Client: The target is a polymerase nucleotidyl transferase domain-containing protein from TACK group archaea, possibly just one domain of it: MTENFNLKQRVAREAANLLYFGAEKEYKQAKNKAAQILGTNFLPSNLEVAVELDKIAEEKEGPTRRNRLICMRKEALQVMKLLREYKPLLIGSVWRGTIKVGSDIDIAVYTDEPEEIIEVLRNNGINVLKSNWANVNKRGETLESFHIYAQTEAKHSLEIVARKMEDYGKKRKCETFGDEIRGLKIKELEKVLQDNATQQFTPQ

The starting binder is a nanobody, numbered sequentially along its chain: DVQLVESGGGLVQPGGSLRLSCAASESIFKRYGMAWYRQGPGEQRELVAVIYRSGRIKYADSVKGRFTISRDNAKNMVYLLMSNLRPEDTAVYYCNRYLGGPWGQGTQVTVSS

Predicted complex (target, then binder):
């Protein structure tokens, strides 16, 4: 028990280092390489790696991480208010409070007219860099979303994922944290910024 | 190949009608809203009409009530029916996915007595 726990935690930490410094980009590959480095076949869960990654980001980035999270959450709120008619939801690491250097602001919106999102952004001075459709084939279903890549005034990367209206309210499971991707709606994000602007949303 | 081919332009008298056509690749047509734009002499390119994938339509105020955009999903074709044409409608007309580029050569429409 204790030996396996310690070894599994060491693999999780090494995998997190590989992800943080960009030696690996995907959790599966990072875990496999970390296990190989440590001479073991024990693999941690994605959640265990994500917990270590958050610790590494805090250690490496220090006080500026807190200020950056608050800035990103405030910018996210501004964008979400422009998009209020599209049921915006703050998701990803800015929602969770687990940002690292290079993290994007991720916002989901719901519409059958995804080009309208680009219109709103451009009409409000937000620089749209590119956009494309993406499909995910999951359990025999193809889930379609339209991805818009933009840059905020503070030069943070912004990704808006437009989903069909029929998909609004569908529960989505996080492959990394294992929990439901609840996100934050406008009023919820306002409350977070008022009460505890660096509050984390993780299943720990 | 993601080519867009506009056709149907020409010389027409004020009050006349023309129908523009746009052939689009299946990959563009199936995934995007389609739009007509125009560029008059010495002017910037401006949006004329949009037909979204859903079938919803939007027109520029200057053409509302006179122009009709439509699409034929079986042929991957977009059309612009222009009625009651005015000299100020004179322009090169371009078709593209909505908010996209690059641009083709367009088709010239000239409204003149």
């Amino acid at each position: 028990m204790t030996e396996n726990f310690n070894l599994k935690q060491r693999v999780a930490r090494e995998a997190a280092n590989l992800l943080y410094f960009g030696a690996e980009k995907e959790y599966k590959q990072a875990k496999n390489k970390a296990a190989q480095i440590l001479g073991t076949n024990f693999l941690p869960s994605n959640l265990e790696v994500a917990v270590e990654l958050d610790k590494i980001a805090e250690e490496k980035e220090g006080p500026t991480r807190r200020n950056r999270l608050i800035c990103m959450r405030k910018e996210a709120l501004q964008v979400m208010k422009l998009l209020r008619e599209y049921k915006p939801l703050l998701i990803g690491s800015v929602w969770r409070g687990t940002i690292k250097v290079g993290s994007d602001i991720d916002i989901a919106v719901y519409t059958d007219e995804p080009e309208e999102i680009i219109e709103v952004l451009r009409n409000n001075g937000i620089n749209v860099l590119k956009s494309n459709w993406a499909n995910v084939n999951k359990r025999g279903e193809t889930l379609e979303s339209f991805h818009i890549y933009a840059q905020t005034e503070a030069k943070h990367s912004l990704e808006i994922v437009a989903r069909k209206m029929e998909d609004y309210g569908k529960k989505r499971k996080c492959e990394t944290f294992g929990d439901e991707i609840r996100g934050l709606k406008i009023k919820e994000l306002e409350k977070v910024l008022q009460d505890n602007a660096t509050q984390q949303f993780t299943p720990q | 190949d993601v080519q867009l081919v506009e056709s149907g332009g020409g010389l027409v008298q004020p009050g006349g009608s023309l129908r523009l056509s746009c052939a689009a690749s299946e990959s563009i047509f199936k995934r995007y809203g389609m739009a007509w734009y125009r560029q008059g002499p010495g002017e910037q390119r401006e949006l004329v009409a949009v037909i979204y994938r859903s079938g919803r339509i939007k027109y520029a105020d200057s053409v509302k009530g006179r122009f009709t955009i439509s699409r034929d999903n079986a042929k991957n074709m977009v059309y612009l029916l222009m009625s009651n044409l005015r000299p100020e409608d004179t322009a090169v007309y371009y078709c593209n996915r909505y908010l996209g580029g690059p641009w083709g050569q367009g088709t010239q429409v000239t409204v003149s007595s």

What is the site like?

Consultant: It is largely acidic. The target's helical E115, E116, I118, E119 and R122 follow loop residues D112 and E113, while strands supply S131, N132, W133, N135, E144 and F146. All structures and binding outcomes here are computed predictions, not assay measurements.

Client: The opening trial makes two replacements in the binder, R31K and L99F. In CDR1, R31 lies against the target's W133, hydrogen-bonds to it through the backbone and forms a salt bridge with E144. In CDR3, L99 touches the target's E115 and I118. Do they leave binding unchanged?

Consultant: No, predicted binding goes up, and the pair becomes the baseline. K31 keeps arginine's contacts, F99 additionally reaches the target's E119 and R122, and the binder's R97 gains a hydrogen bond to the target's S131 backbone. The larger ring plausibly covers more helix, but neither replacement can take sole credit.

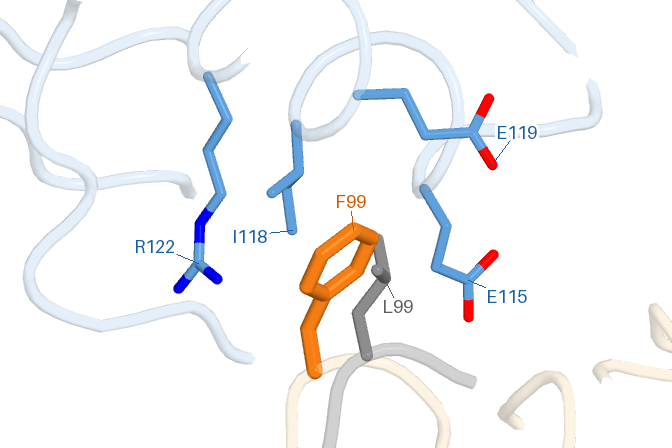
L99F beside target E115, I118, E119 and R122, with the old side chain gray, the new one orange and target residues blue. Throughout, dashed lines are the polar contacts of just the one model drawn; some don't hold up in repeat predictions, and the text doesn't count them.

Client: Next are G33D and Y52H. G33 in CDR1 makes a backbone hydrogen bond to the target's E115; Y52 in CDR2 rests on E113 and hydrogen-bonds to E119. Improvement or regression?

Consultant: A large predicted regression, with no reliable bound arrangement. Aspartate would put negative charge beside E115, and histidine is shorter than tyrosine, but this trial cannot separate the two effects.

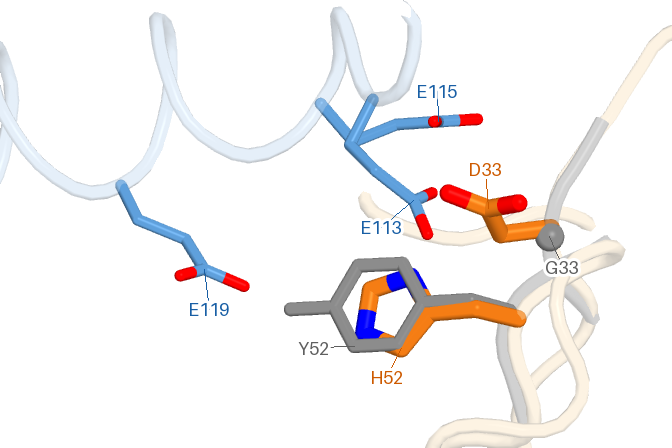
G33D and Y52H overlaid on the earlier pose, near target E113, E115 and E119.

Client: Take G33N with Y98Q. G33 has that backbone bond, while Y98 in CDR3 leans on the target's E115 and E119 and hydrogen-bonds to E119. Is this better, worse or the same?

Consultant: Much worse in the prediction, and the nanobody cannot be placed with confidence. Asparagine may crowd E115, glutamine may miss the ring's broad contact, or both.

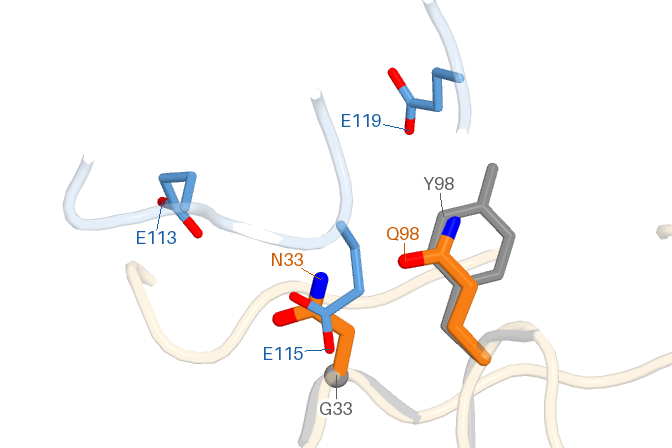
G33N and Y98Q overlaid on the earlier pose, near target E113, E115 and E119.

Client: Does G33A alone, at the glycine bonded to the target's E115, compromise binding?

Consultant: No, it is a predicted improvement and joins the baseline. A33 keeps the backbone hydrogen bond and now also nestles against E115. Its methyl group probably fills a small gap without moving the backbone.

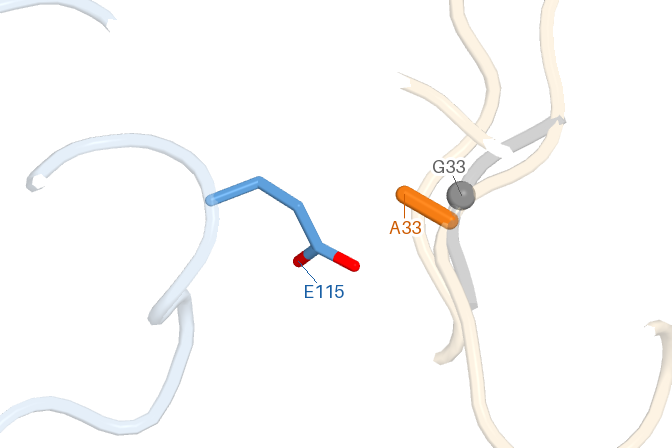
G33A beside target E115.

Client: The binder's K58, in CDR2, forms a salt bridge with the target's E119. Does K58T leave binding unchanged?

Consultant: No, predicted binding drops sharply. Short, uncharged threonine only grazes E119. The binder's Y98 also loses its hold on E119, and F99 leaves E115, although Y32, Y52 and R56 gain contacts. Lysine's particular fit seems to support the surrounding interactions.

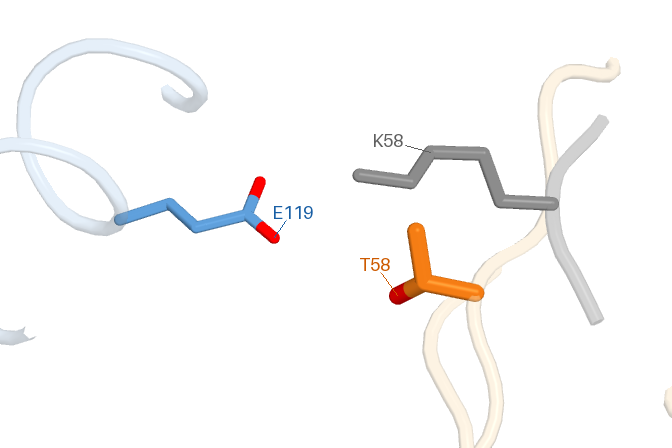
K58T beside target E119.

Client: A33 both touches the target's E115 and bonds to it through the backbone. Is A33H an improvement or a regression?

Consultant: A severe predicted regression, leaving no trustworthy pose. A space that accepts a methyl group is probably too tight for an imidazole ring.

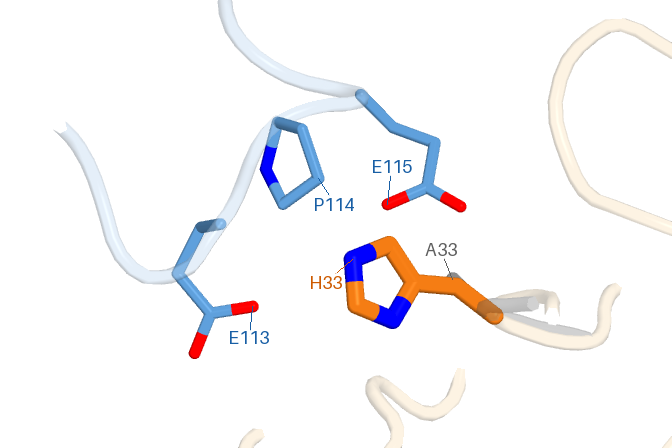
A33H overlaid on the earlier pose, near target E113, P114 and E115.

Client: K31 has its backbone bond and packing with the target's W133, plus the salt bridge to E144. Is K31T better, worse or the same?

Consultant: Worse, as modelled. T31 keeps only the backbone bond, though the binder's R53 now settles against W133. Lysine likely serves twice, laying its hydrocarbon stem on the tryptophan and offering its charged tip to the glutamate. Threonine can do neither here.

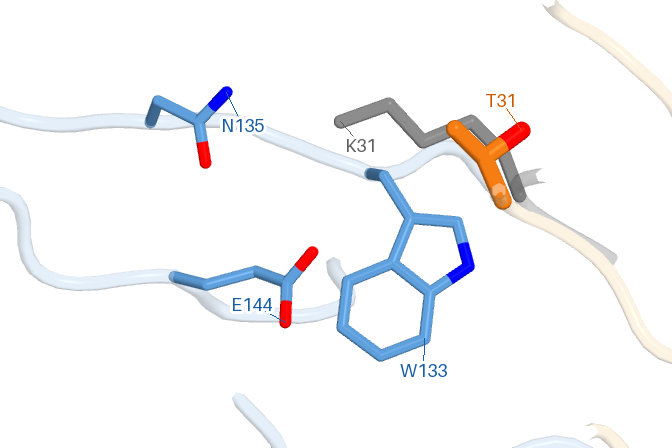
K31T beside target W133, N135 and E144.

Client: Now K31E with R56T. K31 engages the target's W133 and E144, and R56 in CDR2 forms salt bridges with E113 and E116. Do they compromise binding?

Consultant: Yes, heavily in the prediction, and no convincing complex emerges. The pair removes two positive charges and adds a negative one facing an acidic surface. Poor charge matching is the likely cause, though each replacement's share is unknown.

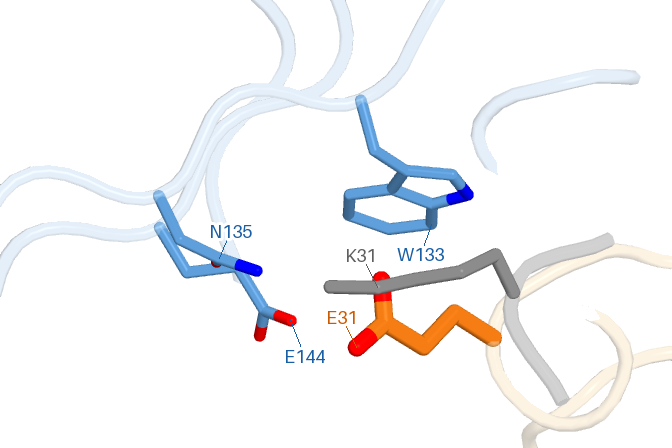
K31E beside target W133, N135 and E144.

Client: Consider R53I with F99K. R53 in CDR2 only brushes the target's W133 and E144, whereas F99 covers E115, I118, E119 and R122. Do they leave binding unchanged?

Consultant: No, predicted binding falls steeply, and the binder's placement becomes uncertain. Lysine would bring positive charge near hydrophobic I118 and positive R122, which may suit them poorly. Isoleucine at 53 could also contribute.

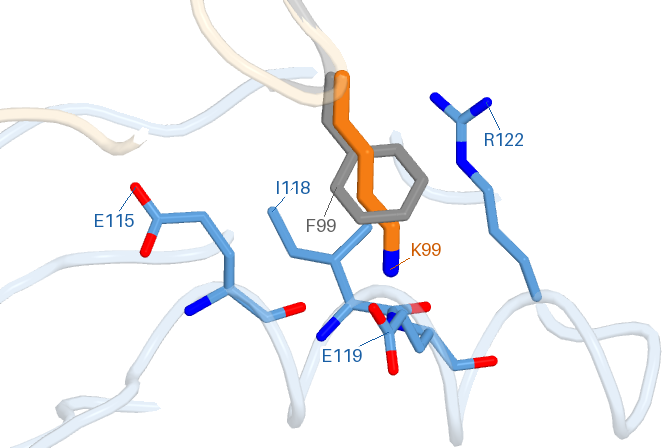
F99K overlaid on the earlier pose, near target E115, I118, E119 and R122.

Client: And R53Y alone, replacing that light contact with the target's W133 and E144? Improvement or regression?

Consultant: Neither; it is predicted to perform on par, so the baseline keeps R53. Y53 finds no lasting contact. The binder also loses the R56 bridge to E113, the R97 bond to the S131 backbone and Y98's contact with E115, at no evident cost. Arginine seems dispensable here, which points tentatively to F99K in the previous trial.

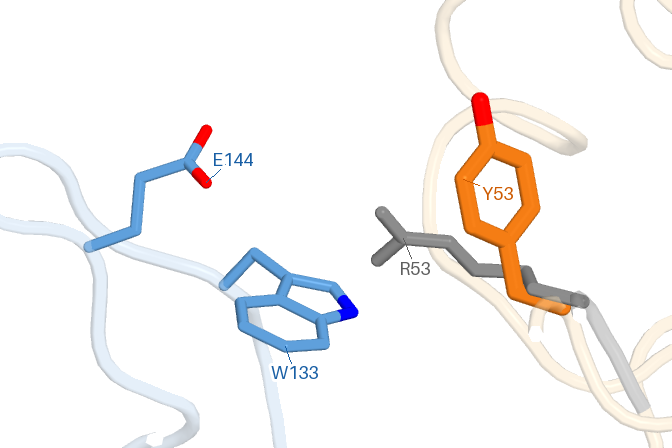
R53Y beside target W133 and E144.

Client: Y52 rests on the target's E113 and hydrogen-bonds to E119. Is Y52R better, worse or the same?

Consultant: Worse by prediction, even though R52 forms salt bridges with both glutamates. The new contacts do not explain that. Perhaps a ring fits better than a flexible charged chain, especially with the binder's R56 and K58 already serving those acids.

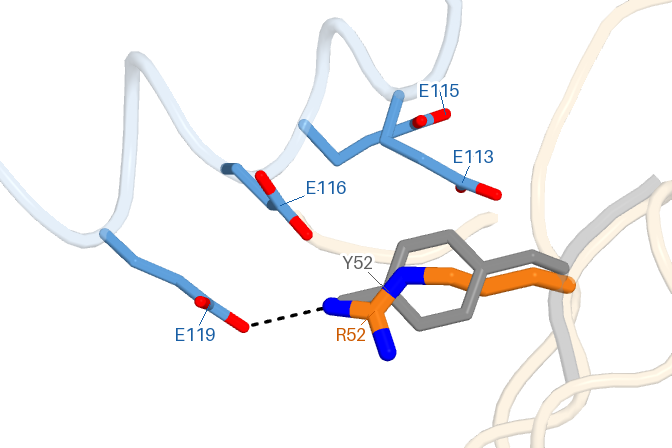
Y52R beside target E113, E115, E116 and E119.

Client: Does K58R, at the lysine paired with the target's E119, compromise binding?

Consultant: Yes, the predicted loss is large. R58 keeps the salt bridge, but the binder's Y52 loses its hydrogen bond to E119 and Y98 no longer presses against that residue. The broader guanidinium group may disturb these neighbours. Taken with K58T, this suggests that shape matters alongside charge.

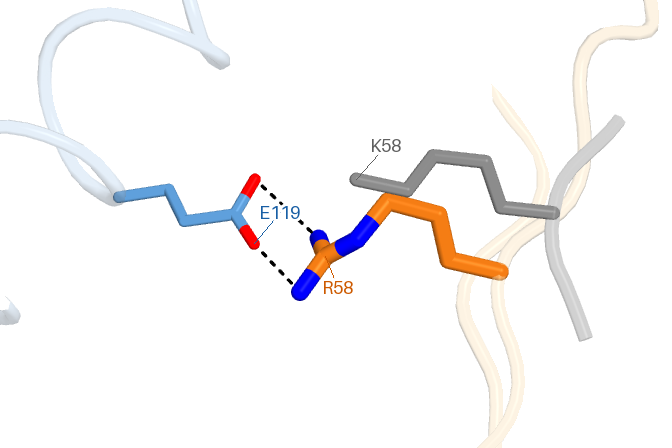
K58R beside target E119.

Client: Does Y52H by itself, replacing the tyrosine on the target's E113 and E119, leave binding unchanged?

Consultant: Yes, essentially unchanged in the prediction, and Y52 stays. H52 only skims E113, E115 and E119, so a smaller ring may suffice without the hydrogen bond. That makes G33D the likelier cause of the earlier pair's loss, although the baseline has changed since.

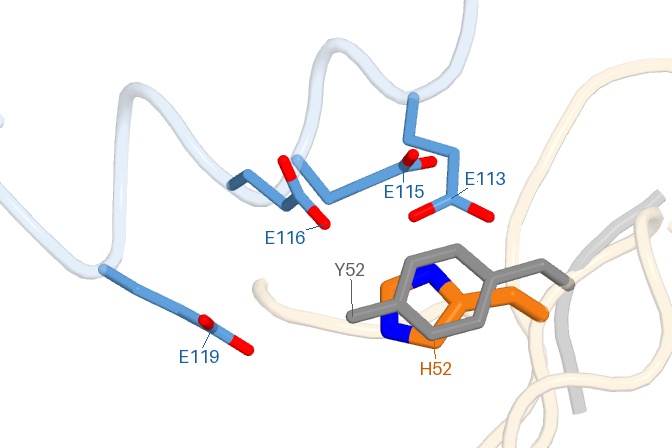
Y52H beside target E113, E115, E116 and E119.

Client: Back to A33, with its packing and backbone bond to the target's E115. Is A33V an improvement or a regression?

Consultant: A predicted regression. V33 still touches E115, but the backbone hydrogen bond is gone. The branched side chain probably holds the loop too far away, consistent with room for little more than a methyl group.

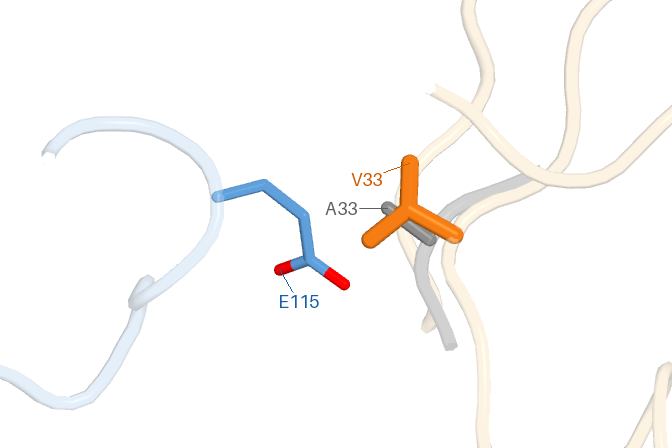
A33V beside target E115.

Client: S54 in CDR2 hydrogen-bonds to the target's E113. Is S54Y better, worse or the same?

Consultant: Better, as computed, and it enters the baseline. Y54 gives up that bond and lies against the target's D112, while the binder's Y32 gains a hydrogen bond to the W133 backbone. Added surface contact and a better seated CDR1 may together outweigh the lost bond.

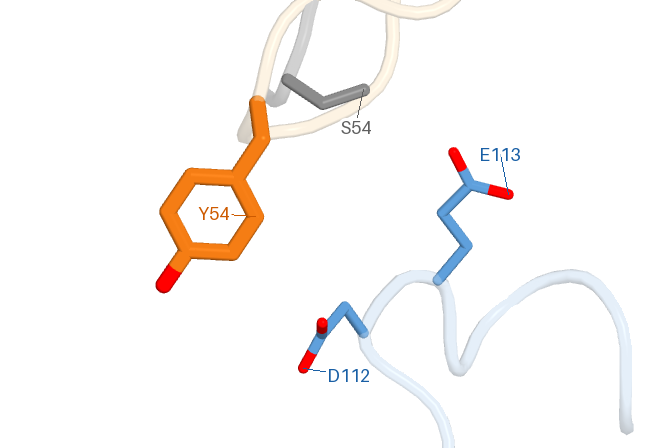
S54Y beside target D112 and E113.

Client: In this baseline, Y52 touches the target's E113 and E116 and hydrogen-bonds to E119. Does Y52G compromise binding?

Consultant: Yes, predicted binding suffers greatly. Glycine makes no sustained contact. The binder's Y54 leaves D112, and Y32 loses both its contact with N132 and its bond to the W133 backbone, although R53 moves against W133. Since histidine is tolerated and arginine costs less, a substantial side chain, preferably a ring, seems to brace the interface.

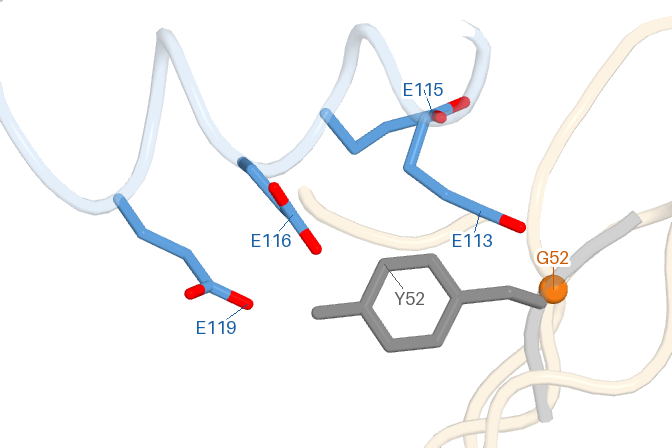
Y52G beside target E113, E115, E116 and E119.

Client: Take Y32I with Y54L. Y32 in CDR1 sits against the target's N132, W133 and F146 and hydrogen-bonds to the W133 backbone; Y54 touches D112. Do they leave binding unchanged?

Consultant: No, predicted binding goes far down, with no dependable pose. Both replacements trade a flat ring and hydroxyl for a branched aliphatic group. Y32 has more to lose, but its role is not isolated.

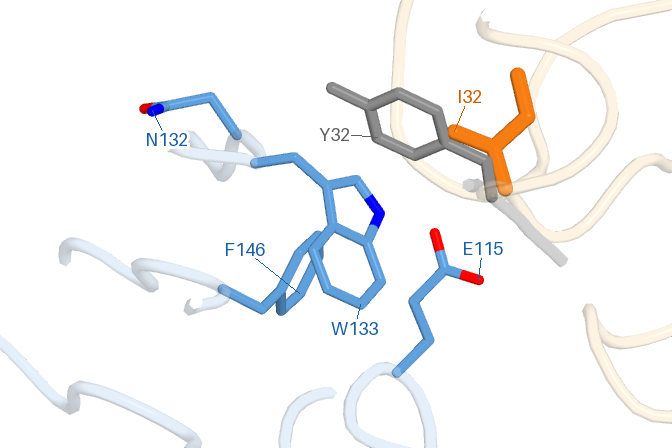
Y32I beside target E115, N132, W133 and F146.

Client: Which design comes out best overall?

Consultant: The one carrying R31K, G33A, S54Y and L99F. It is predicted to bind far better than the start, with a confidently modelled interface: DVQLVESGGGLVQPGGSLRLSCAASESIFKKYAMAWYRQGPGEQRELVAVIYRYGRIKYADSVKGRFTISRDNAKNMVYLLMSNLRPEDTAVYYCNRYFGGPWGQGTQVTVSS

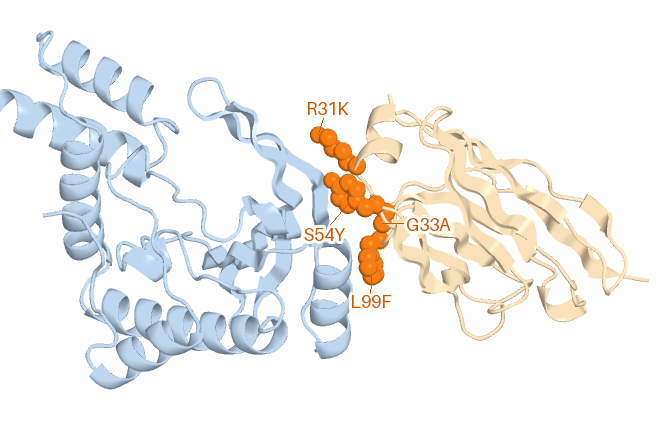
The whole final complex, with the target pale blue, the binder pale orange and side chains that differ from the start as orange spheres.

Client: So what does this target want from a binder?

Consultant: The predictions favor positive charges in specific places, supported by aromatic rings. Against the target's helix, the binder does best with lysine at 58 for E119, alanine at 33 for E115, and a ring at 52, either tyrosine or histidine. Tyrosine at 54 adds contact with D112.

On the strands, the predictions favor a long, positive side chain at binder position 31, spanning W133 and E144. Binder position 53 appears less demanding, since tyrosine matches arginine there.

The best design also uses Y32 against the target's N132, W133 and F146, R56 for E113 and E116, R97 for S131, Y98 on E115 and E119, and F99 over I118 and its neighbours. These are worth keeping, though none is tested by a single replacement.

The predictions argue against anything bulkier than alanine at 33, threonine or glutamate at 31, glycine at 52, and threonine or even arginine at 58. An acidic site does not reward every positive charge: arginine at 52 makes salt bridges and still lowers predicted binding.